# Nanobody variants against a bacterial polymerase beta nucleotidyltransferase domain-containing protein

Target sequence: MNKIIYLISTHINIFELFTEVYIFGSIVKNSEFPNDIDLLLVYEEYTKEIENEKNIIDEFLATLFKLEIDITLLSEKELMQTNFLEKISFNYQKLK

Starting nanobody, numbered sequentially along the chain: EVQLVESGGGLVQAGGSLRLSCVASGITLDDILMAWYRQPPGNERDWVATIFKDYTAYADSVKGRFTVSRDNAKNTLYLQMNSLEPEDTATYYCWDIADDIWGQGTLVTVSS

Folding the sequences together gives this model.
């Protein structure tokens, strides 16, 4: 398992407010030298707590890995409606 | 200058407990990302535990036995180690990840 993906997985409870978590982009394709960390966080209802948790996750991961963190937020409905996973050619790993 | 100093290591029988301390100077530990790592003899450093704000996480090998915490008033990070096993023998380091500063380490030896 990629060391970055492993460390994110061992800290999975930081994503408790989100219903699904996906990692995609260069880290899935080139695990040795990723340019950044691309995450999709899926939520049920948009709340202030979701905003706050997204910012905490951003700070945590940016500090831990010292890489640019690109977080995409989608509701469950938006995930279905946008076909986001198809648009990234299903090149992802589902962490939660 | 940021400095981290670990202490509390020593020789302990299997099944025993130790509490490690990591005292910081030159930086306030409040809410920053800190970690404990350990280096078994002849091996690489392995992740043990992470603390960030109120959030904590643990390596599978220590989950349920070790607890990371901090005391902001004393500017000190702790690692409470219970039910120690010989495989826990290592030099333990605290790490200020953002500043990339490590302590000097404290040796823990667990005898069978």
């Amino acid at each position: 398992m990629n060391k970055i993906i492993y460390l994110i997985s061992t800290h999975i409870n930081i994503f408790e407010l989100f219903t699904e978590v996906y990692i995609f982009g260069s880290i899935v394709k080139n695990s040795e030298f990723p340019n950044d960390i691309d995450l999709l966080l899926v939520y049920e209802e948009y709340t202030k707590e979701i905003e706050n948790e997204k910012n905490i996750i951003d700070e945590f991961l940016a500090t831990l890995f010292k890489l640019e963190i690109d977080i995409t937020l989608l509701s469950e409905k938006e995930l279905m409606q946008t076909n986001f996973l198809e648009k990234i050619s299903f090149n992802y790993q589902k962490l939660k | 200058e940021v400095q981290l100093v670990e202490s509390g290591g020593g020789l302990v029988q299997a099944g025993g407990s130790l509490r490690l301390s990591c005292v910081a100077s030159g930086i306030t530990l409040d809410d920053i990302l800190m970690a404990w790592y350990r280096q078994p003899p002849g091996n690489e450093r392995d992740w043990v535990a992470t603390i960030f704000k109120d959030y904590t996480a643990y390596a599978d090998s220590v989950k349920g036995r070790f607890t990371v915490s901090r005391d902001n008033a004393k500017n000190t990070l702790y690692l409470q180690m219970n039910s120690l096993e010989p495989e826990d023998t290592a030099t333990y380091y605290c790490w200020d990840i953002a500043d990339d500063i490590w302590g000097q380490g404290t040796l823990v030896t667990v005898s069978s």

All structures and outcomes described here are computed predictions, not experimental measurements.

## L33V/Y55K/I97L

The predicted binding outlook for L33V/Y55K/I97L was far better than for the starting design. In CDR2, Tyr55 had hydrogen-bonded to the backbone of target His11 and rested against His11, Asn13, Ile14 and Phe60. Lys55 instead formed a salt bridge with target Glu53 and lay along Ile56. Val33 in CDR1 kept the contacts with target Phe60, Thr63 and Leu64. In CDR3, Leu97 retained target Leu64 but lost Thr63 and a backbone hydrogen bond to Lys66.

The pose shifted: binder Thr50, Phe52 and Lys53 gained packing against target Phe60, Thr63 and Glu59, respectively, while binder Ala57 left His11. The new charge pair may have helped, but no mutation was isolated. This variant became the parent sequence.

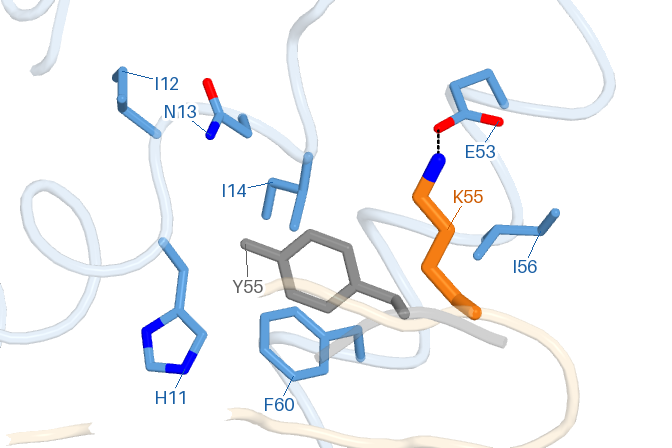
Y55K near target His11, Glu53 and Ile56, with the old side chain gray, the new one orange and target residues blue. Each close-up shows one of several predicted models, with close polar atoms joined by dashes; the discussion ignores those that don't recur across predictions.

## Y58F/A98S/D99E

With Y58F/A98S/D99E, the modelled interface was worse than that of the parent sequence, which was kept. Binder position 58 still grazed target Asn13, Ser98 met target Leu64 as Ala98 had, and Glu99 preserved the salt bridge from Asp99 to target Lys66. These unchanged contacts did not explain the decline.

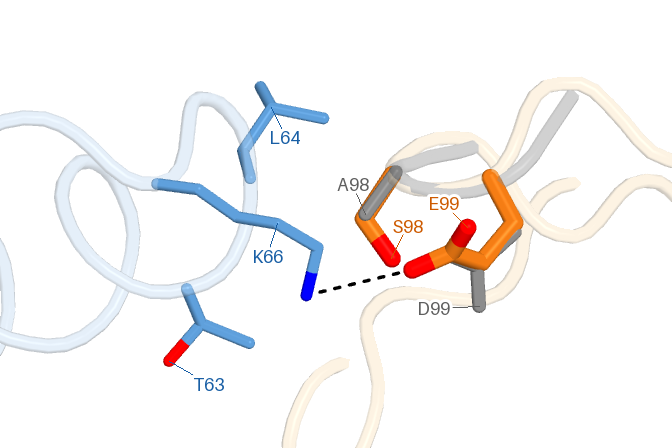
A98S and D99E beside target Thr63, Leu64 and Lys66.

## V33T/D99N

The predicted effect of V33T/D99N was much weaker binding. The variant could not be placed reliably on the target and was dropped. Threonine introduced a hydroxyl where binder Val33 had met target Phe60, Thr63 and Leu64, and asparagine removed the charge that paired with target Lys66. Either could have been responsible.

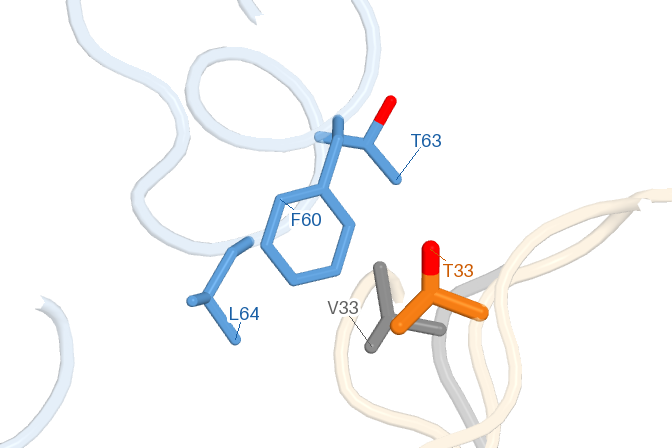
V33T beside target Phe60, Thr63 and Leu64.

## F52H

For F52H, predicted binding worsened sharply, and no dependable pose emerged. Binder Phe52 had lain across target Glu59, Phe60 and Thr63. Histidine is also aromatic but smaller and more polar, suggesting that this stretch of helix needed a broad hydrophobic ring. Phe52 stayed.

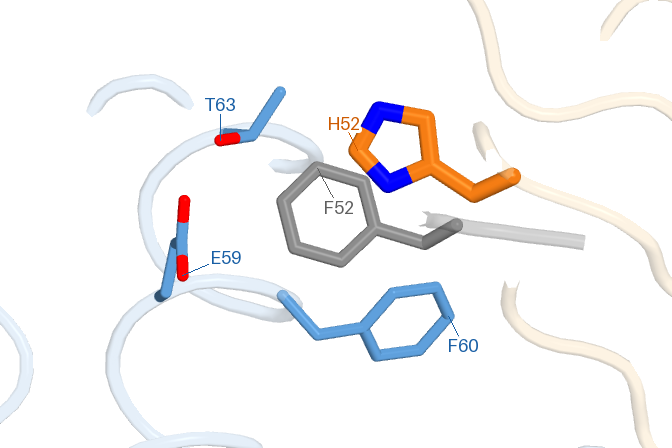
F52H against target Glu59, Phe60 and Thr63.

## K53F/Y58E

When the binder was modified through K53F/Y58E, its predicted affinity fell steeply, leaving its position uncertain. Phenylalanine could not replace the salt bridge from binder Lys53 to target Glu59, while Glu58 put a charge where tyrosine had only brushed target Asn13. The lost bridge was a plausible but unproven cause, and the pair was rejected.

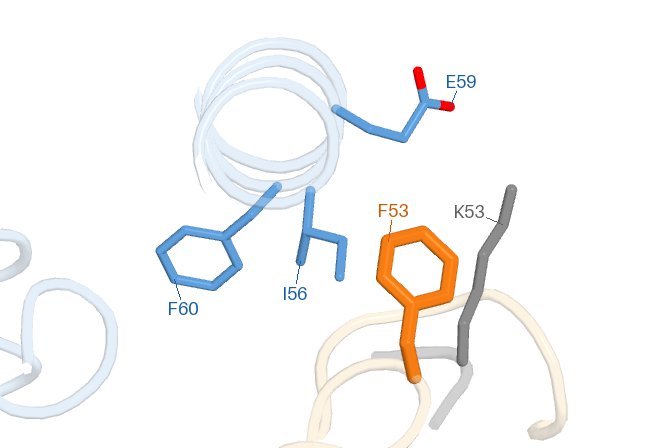
K53F near target Ile56, Glu59 and Phe60.

## L97V

L97V had a strongly negative predicted binding outlook, with no credible docking arrangement. Binder Leu97 had packed against target Leu64. Valine is shorter and branches closer to the backbone, so it may have lacked the reach or shape needed there. Leucine was retained.

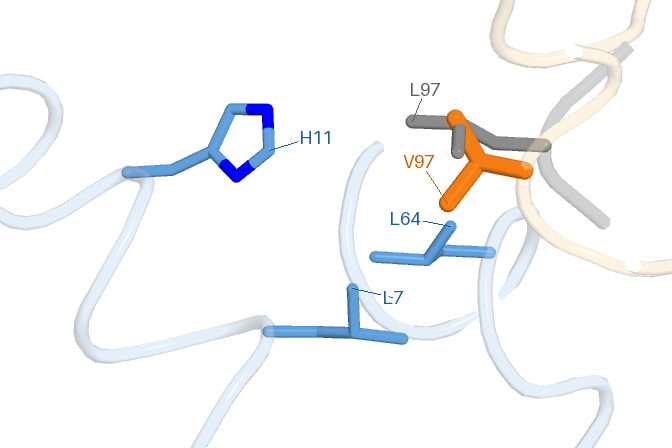
L97V near target Leu7, His11 and Leu64.

## F52G/K55H/A98D

The computed interface for F52G/K55H/A98D was far poorer than that of the parent sequence, and its geometry was unresolved. The binder gave up the ring covering target Phe60 and the lysine paired with target Glu53, and gained a carboxylate where Ala98 had met target Leu64. Each change was plausibly costly, and none was kept.

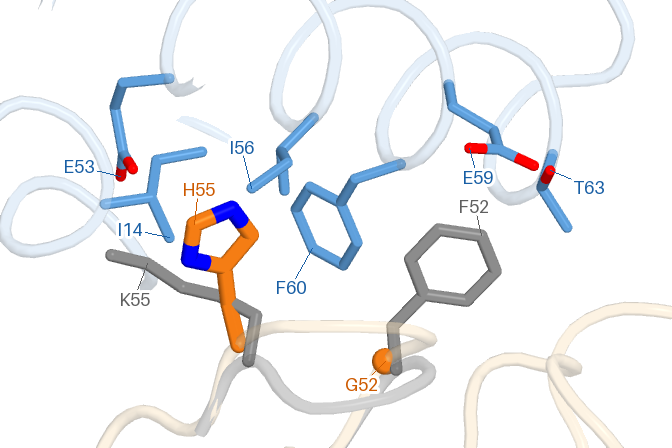
K55H and F52G laid onto the parent pose, near target Glu53, Ile56, Glu59, Phe60 and Thr63.

## T50A

T50A was expected to make binding much weaker, and it yielded no reliable complex. Thr50 in CDR2 had hydrogen-bonded to target His11 and packed against His11 and Phe60. Alanine removed both a hydroxyl and a methyl group, so lost bonding, lost packing or both may have mattered. Thr50 remained.

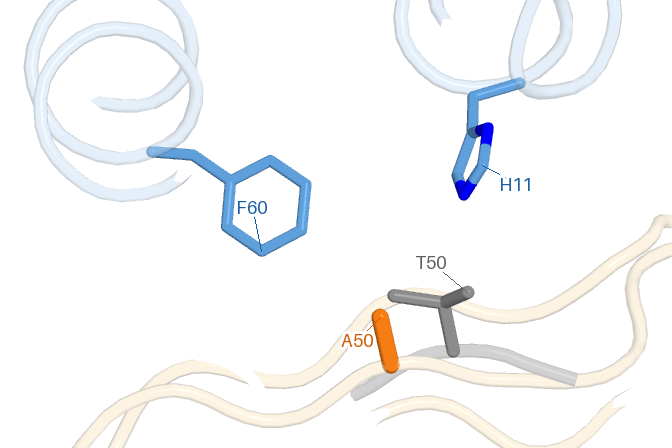
T50A beside target His11 and Phe60.

## V33I/M34I

Modelled binding worsened with V33I/M34I, which was not carried forward. Binder Ile33 met the same target residues as valine, and position 34 had no stable contact before or after. Binder Tyr58 gained a backbone hydrogen bond to target Asn13, while Thr50 lost touch with target Phe60. Extra bulk at 33 may have disturbed the fit, though an internal effect of M34I was also possible.

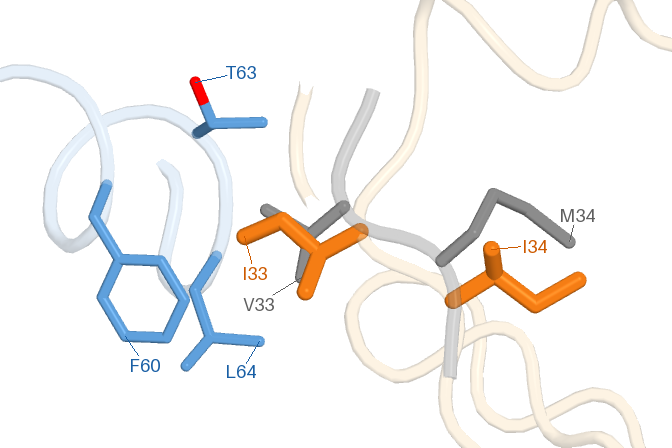
V33I and M34I, with target Phe60, Thr63 and Leu64.

## D31S/F52N/Y58F

With D31S/F52N/Y58F, expected affinity dropped heavily and the pose became uncertain. Binder Asp31 and Tyr58 had only skimmed target Thr63 and Asn13, respectively, whereas Phe52 had covered part of the helix around Phe60. Swapping that ring for a small polar amide was the likeliest cause, in line with F52H. The variant was discarded.

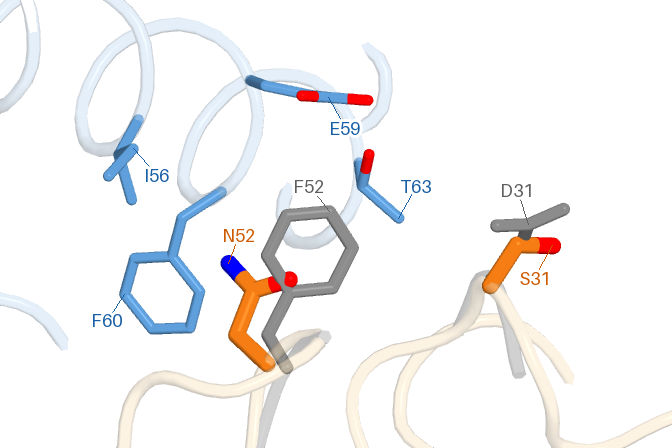
F52N and D31S laid onto the parent pose, near target Glu59, Phe60 and Thr63.

## I32V/K53R/D99T

The computed binding outlook for I32V/K53R/D99T was very unfavorable, with no trustworthy pose, so the parent sequence stood. Binder Ile32 had been marginal to target Thr63. Arg53 kept the positive charge that had paired with target Glu59, though in a bulkier form, and Thr99 removed the charge that had paired with target Lys66. As with D99N, that loss was suspect but not isolated.

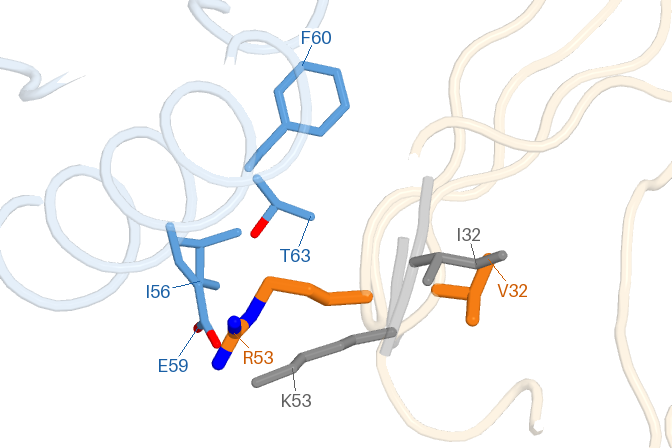
K53R and I32V laid onto the parent pose, near target Ile56, Glu59 and Thr63.

## T50Q

T50Q gave a far worse predicted interface than the parent sequence and no settled placement. Glutamine can form hydrogen bonds, but its longer side chain probably could not reproduce the close fit of binder Thr50 against target His11. Together with T50A, this suggested that both size and polarity mattered. The mutation was dropped.

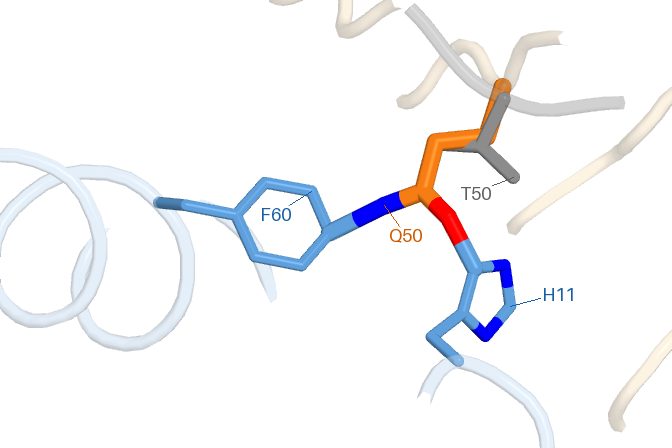
T50Q near target His11 and Phe60.

## K53P/A98I

The computed result of K53P/A98I was a large loss of binding, and no convincing complex was obtained. Proline removed the salt bridge to target Glu59 and could have distorted CDR2. Isoleucine may have crowded target Leu64, where binder Ala98 had fitted. Their effects could not be separated, and neither was kept.

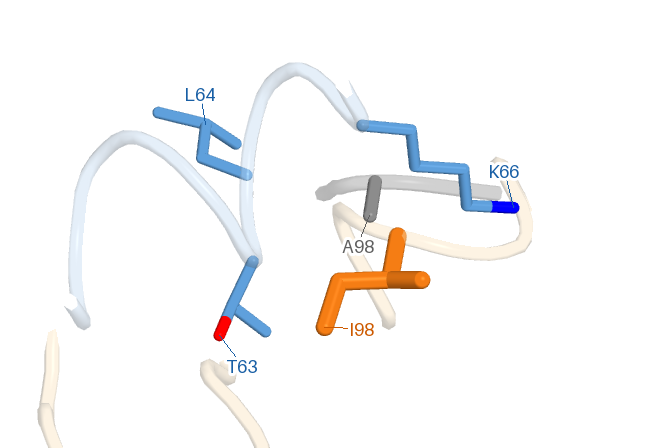
A98I laid onto the parent pose, beside target Thr63, Leu64 and Lys66.

## D30E/I32T

For D30E/I32T, predicted binding improved. Binder position 30 made no lasting target contact with either residue, and Thr32 grazed target Thr63 as isoleucine had. Binder Thr50 lost its packing against target Phe60, so that contact was apparently dispensable. The contacts did not account for the gain, which may have been an indirect effect on CDR1. The variant became the parent sequence.

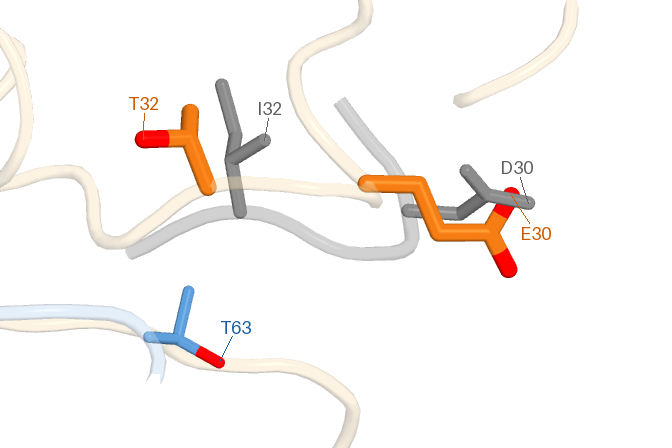
I32T and D30E, with target Thr63.

## A57L

A57L raised the binder's predicted affinity. Ala57 in CDR2 had no consistent target contact, whereas leucine reached target His11, Asn13 and Ile14, all once touched by binder Tyr55. Framework Trp47 also gained a hydrogen bond to His11. The larger hydrophobic side chain probably covered surface that had been left open, and this variant became the parent sequence.

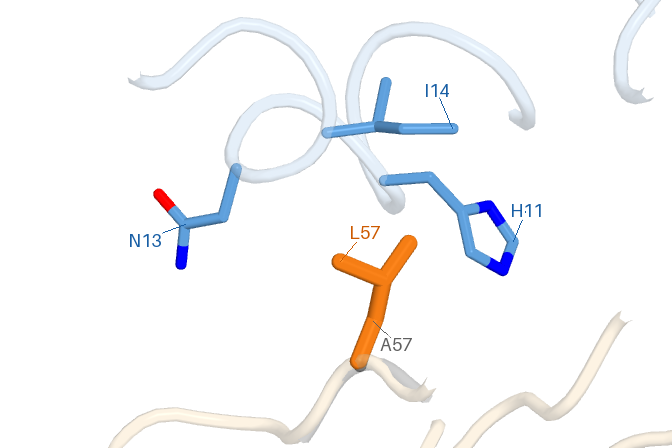
A57L against target His11, Asn13 and Ile14.

## T32G/D54E/L57I

The modelled binding outlook for T32G/D54E/L57I was negative, and the parent sequence was retained. Binder Ile57 held target His11 and Ile14 but lost Asn13. Gly32 gave up a faint contact with target Thr63, position 54 still had no steady partner, and binder Lys53 gained packing against target Glu59. Isoleucine's earlier branch may have covered the patch less well, although glycine could also have loosened CDR1.

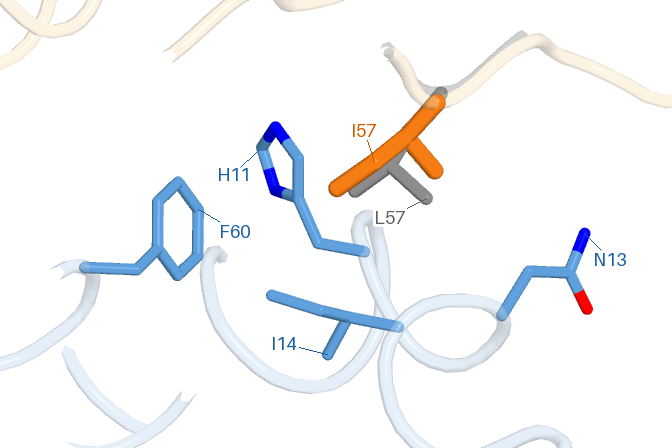
L57I near target His11, Asn13 and Ile14.

## T50F

The predicted interface for T50F fell far below that of the parent sequence, with no well-defined pose. Phenylalanine lacked the hydroxyl with which binder Thr50 had bonded to target His11 and was probably too large for the space. Like alanine and glutamine, it was rejected.

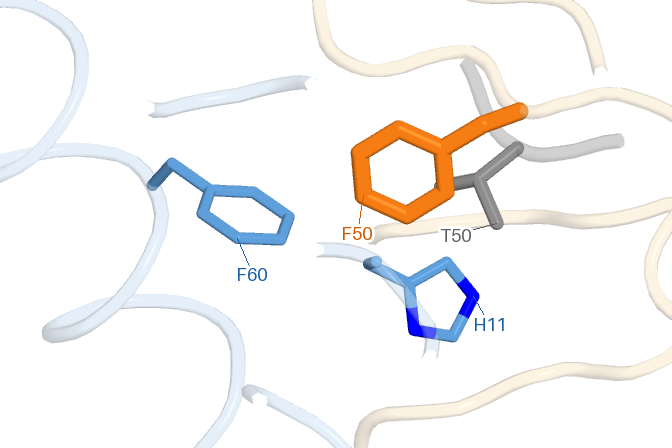
T50F near target His11 and Phe60.

## T32A/V33I/L57I

T32A/V33I/L57I was predicted to weaken binding greatly and was not adopted. Binder Ile57 touched only target Ile14, Ala32 lost its slight contact with target Thr63, and Ile33 kept valine's partners. Binder Lys53 gained packing against target Glu59, but Trp47 lost its hydrogen bond to target His11 and Lys55 left target Ile56. Thinner coverage of His11 may have contributed, though no single mutation could be blamed.

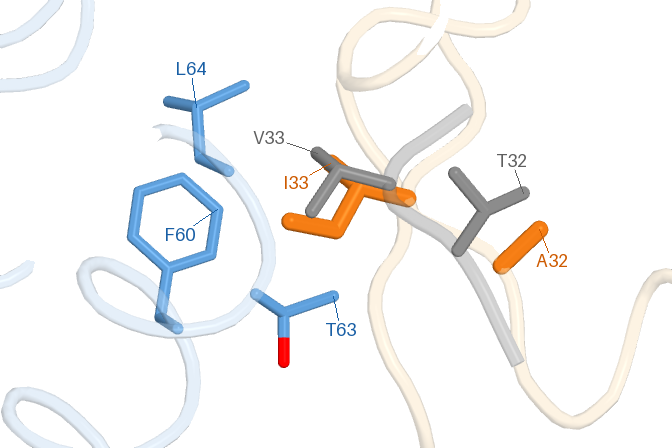
V33I and T32A, with target Phe60, Thr63 and Leu64.

## The final design

The best design was D30E/I32T/L33V/Y55K/A57L/I97L, with a confidently modelled interface and far better predicted binding than the start.

Final sequence: EVQLVESGGGLVQAGGSLRLSCVASGITLEDTVMAWYRQPPGNERDWVATIFKDKTLYADSVKGRFTVSRDNAKNTLYLQMNSLEPEDTATYYCWDLADDIWGQGTLVTVSS

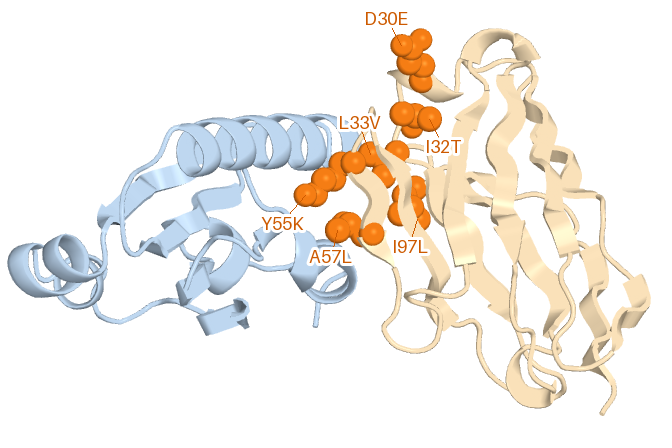
The whole final complex, with the target pale blue, the binder pale orange and side chains that differ from the start as orange spheres.

## What the predictions favored

The predictions favored hydrophobic cover for the target helix bearing Phe60, Thr63 and Leu64, supplied by binder Val33, Phe52 and a small Ala98. Leu97 was preferred to valine, although it was not among the final design's main contacts. Around target His11, they favored the compact hydroxyl-bearing Thr50, the bonding and packing of Trp47, and Leu57 extending to Asn13 and Ile14.

Complementary charges completed the interface: binder Lys53 and Lys55 paired with target Glu59 and Glu53, and binder Asp99 and Asp100 with target Lys66 and Lys3. Asp100 was never varied, and the other three were changed only alongside other mutations, so their individual value remained an inference.

The clearest changes to avoid were alanine, glutamine or phenylalanine at binder position 50, histidine at 52 and valine at 97. Combined variants also argued, less firmly, against small residues at 52, isoleucine at 33 or 57, and removing any of the paired charges.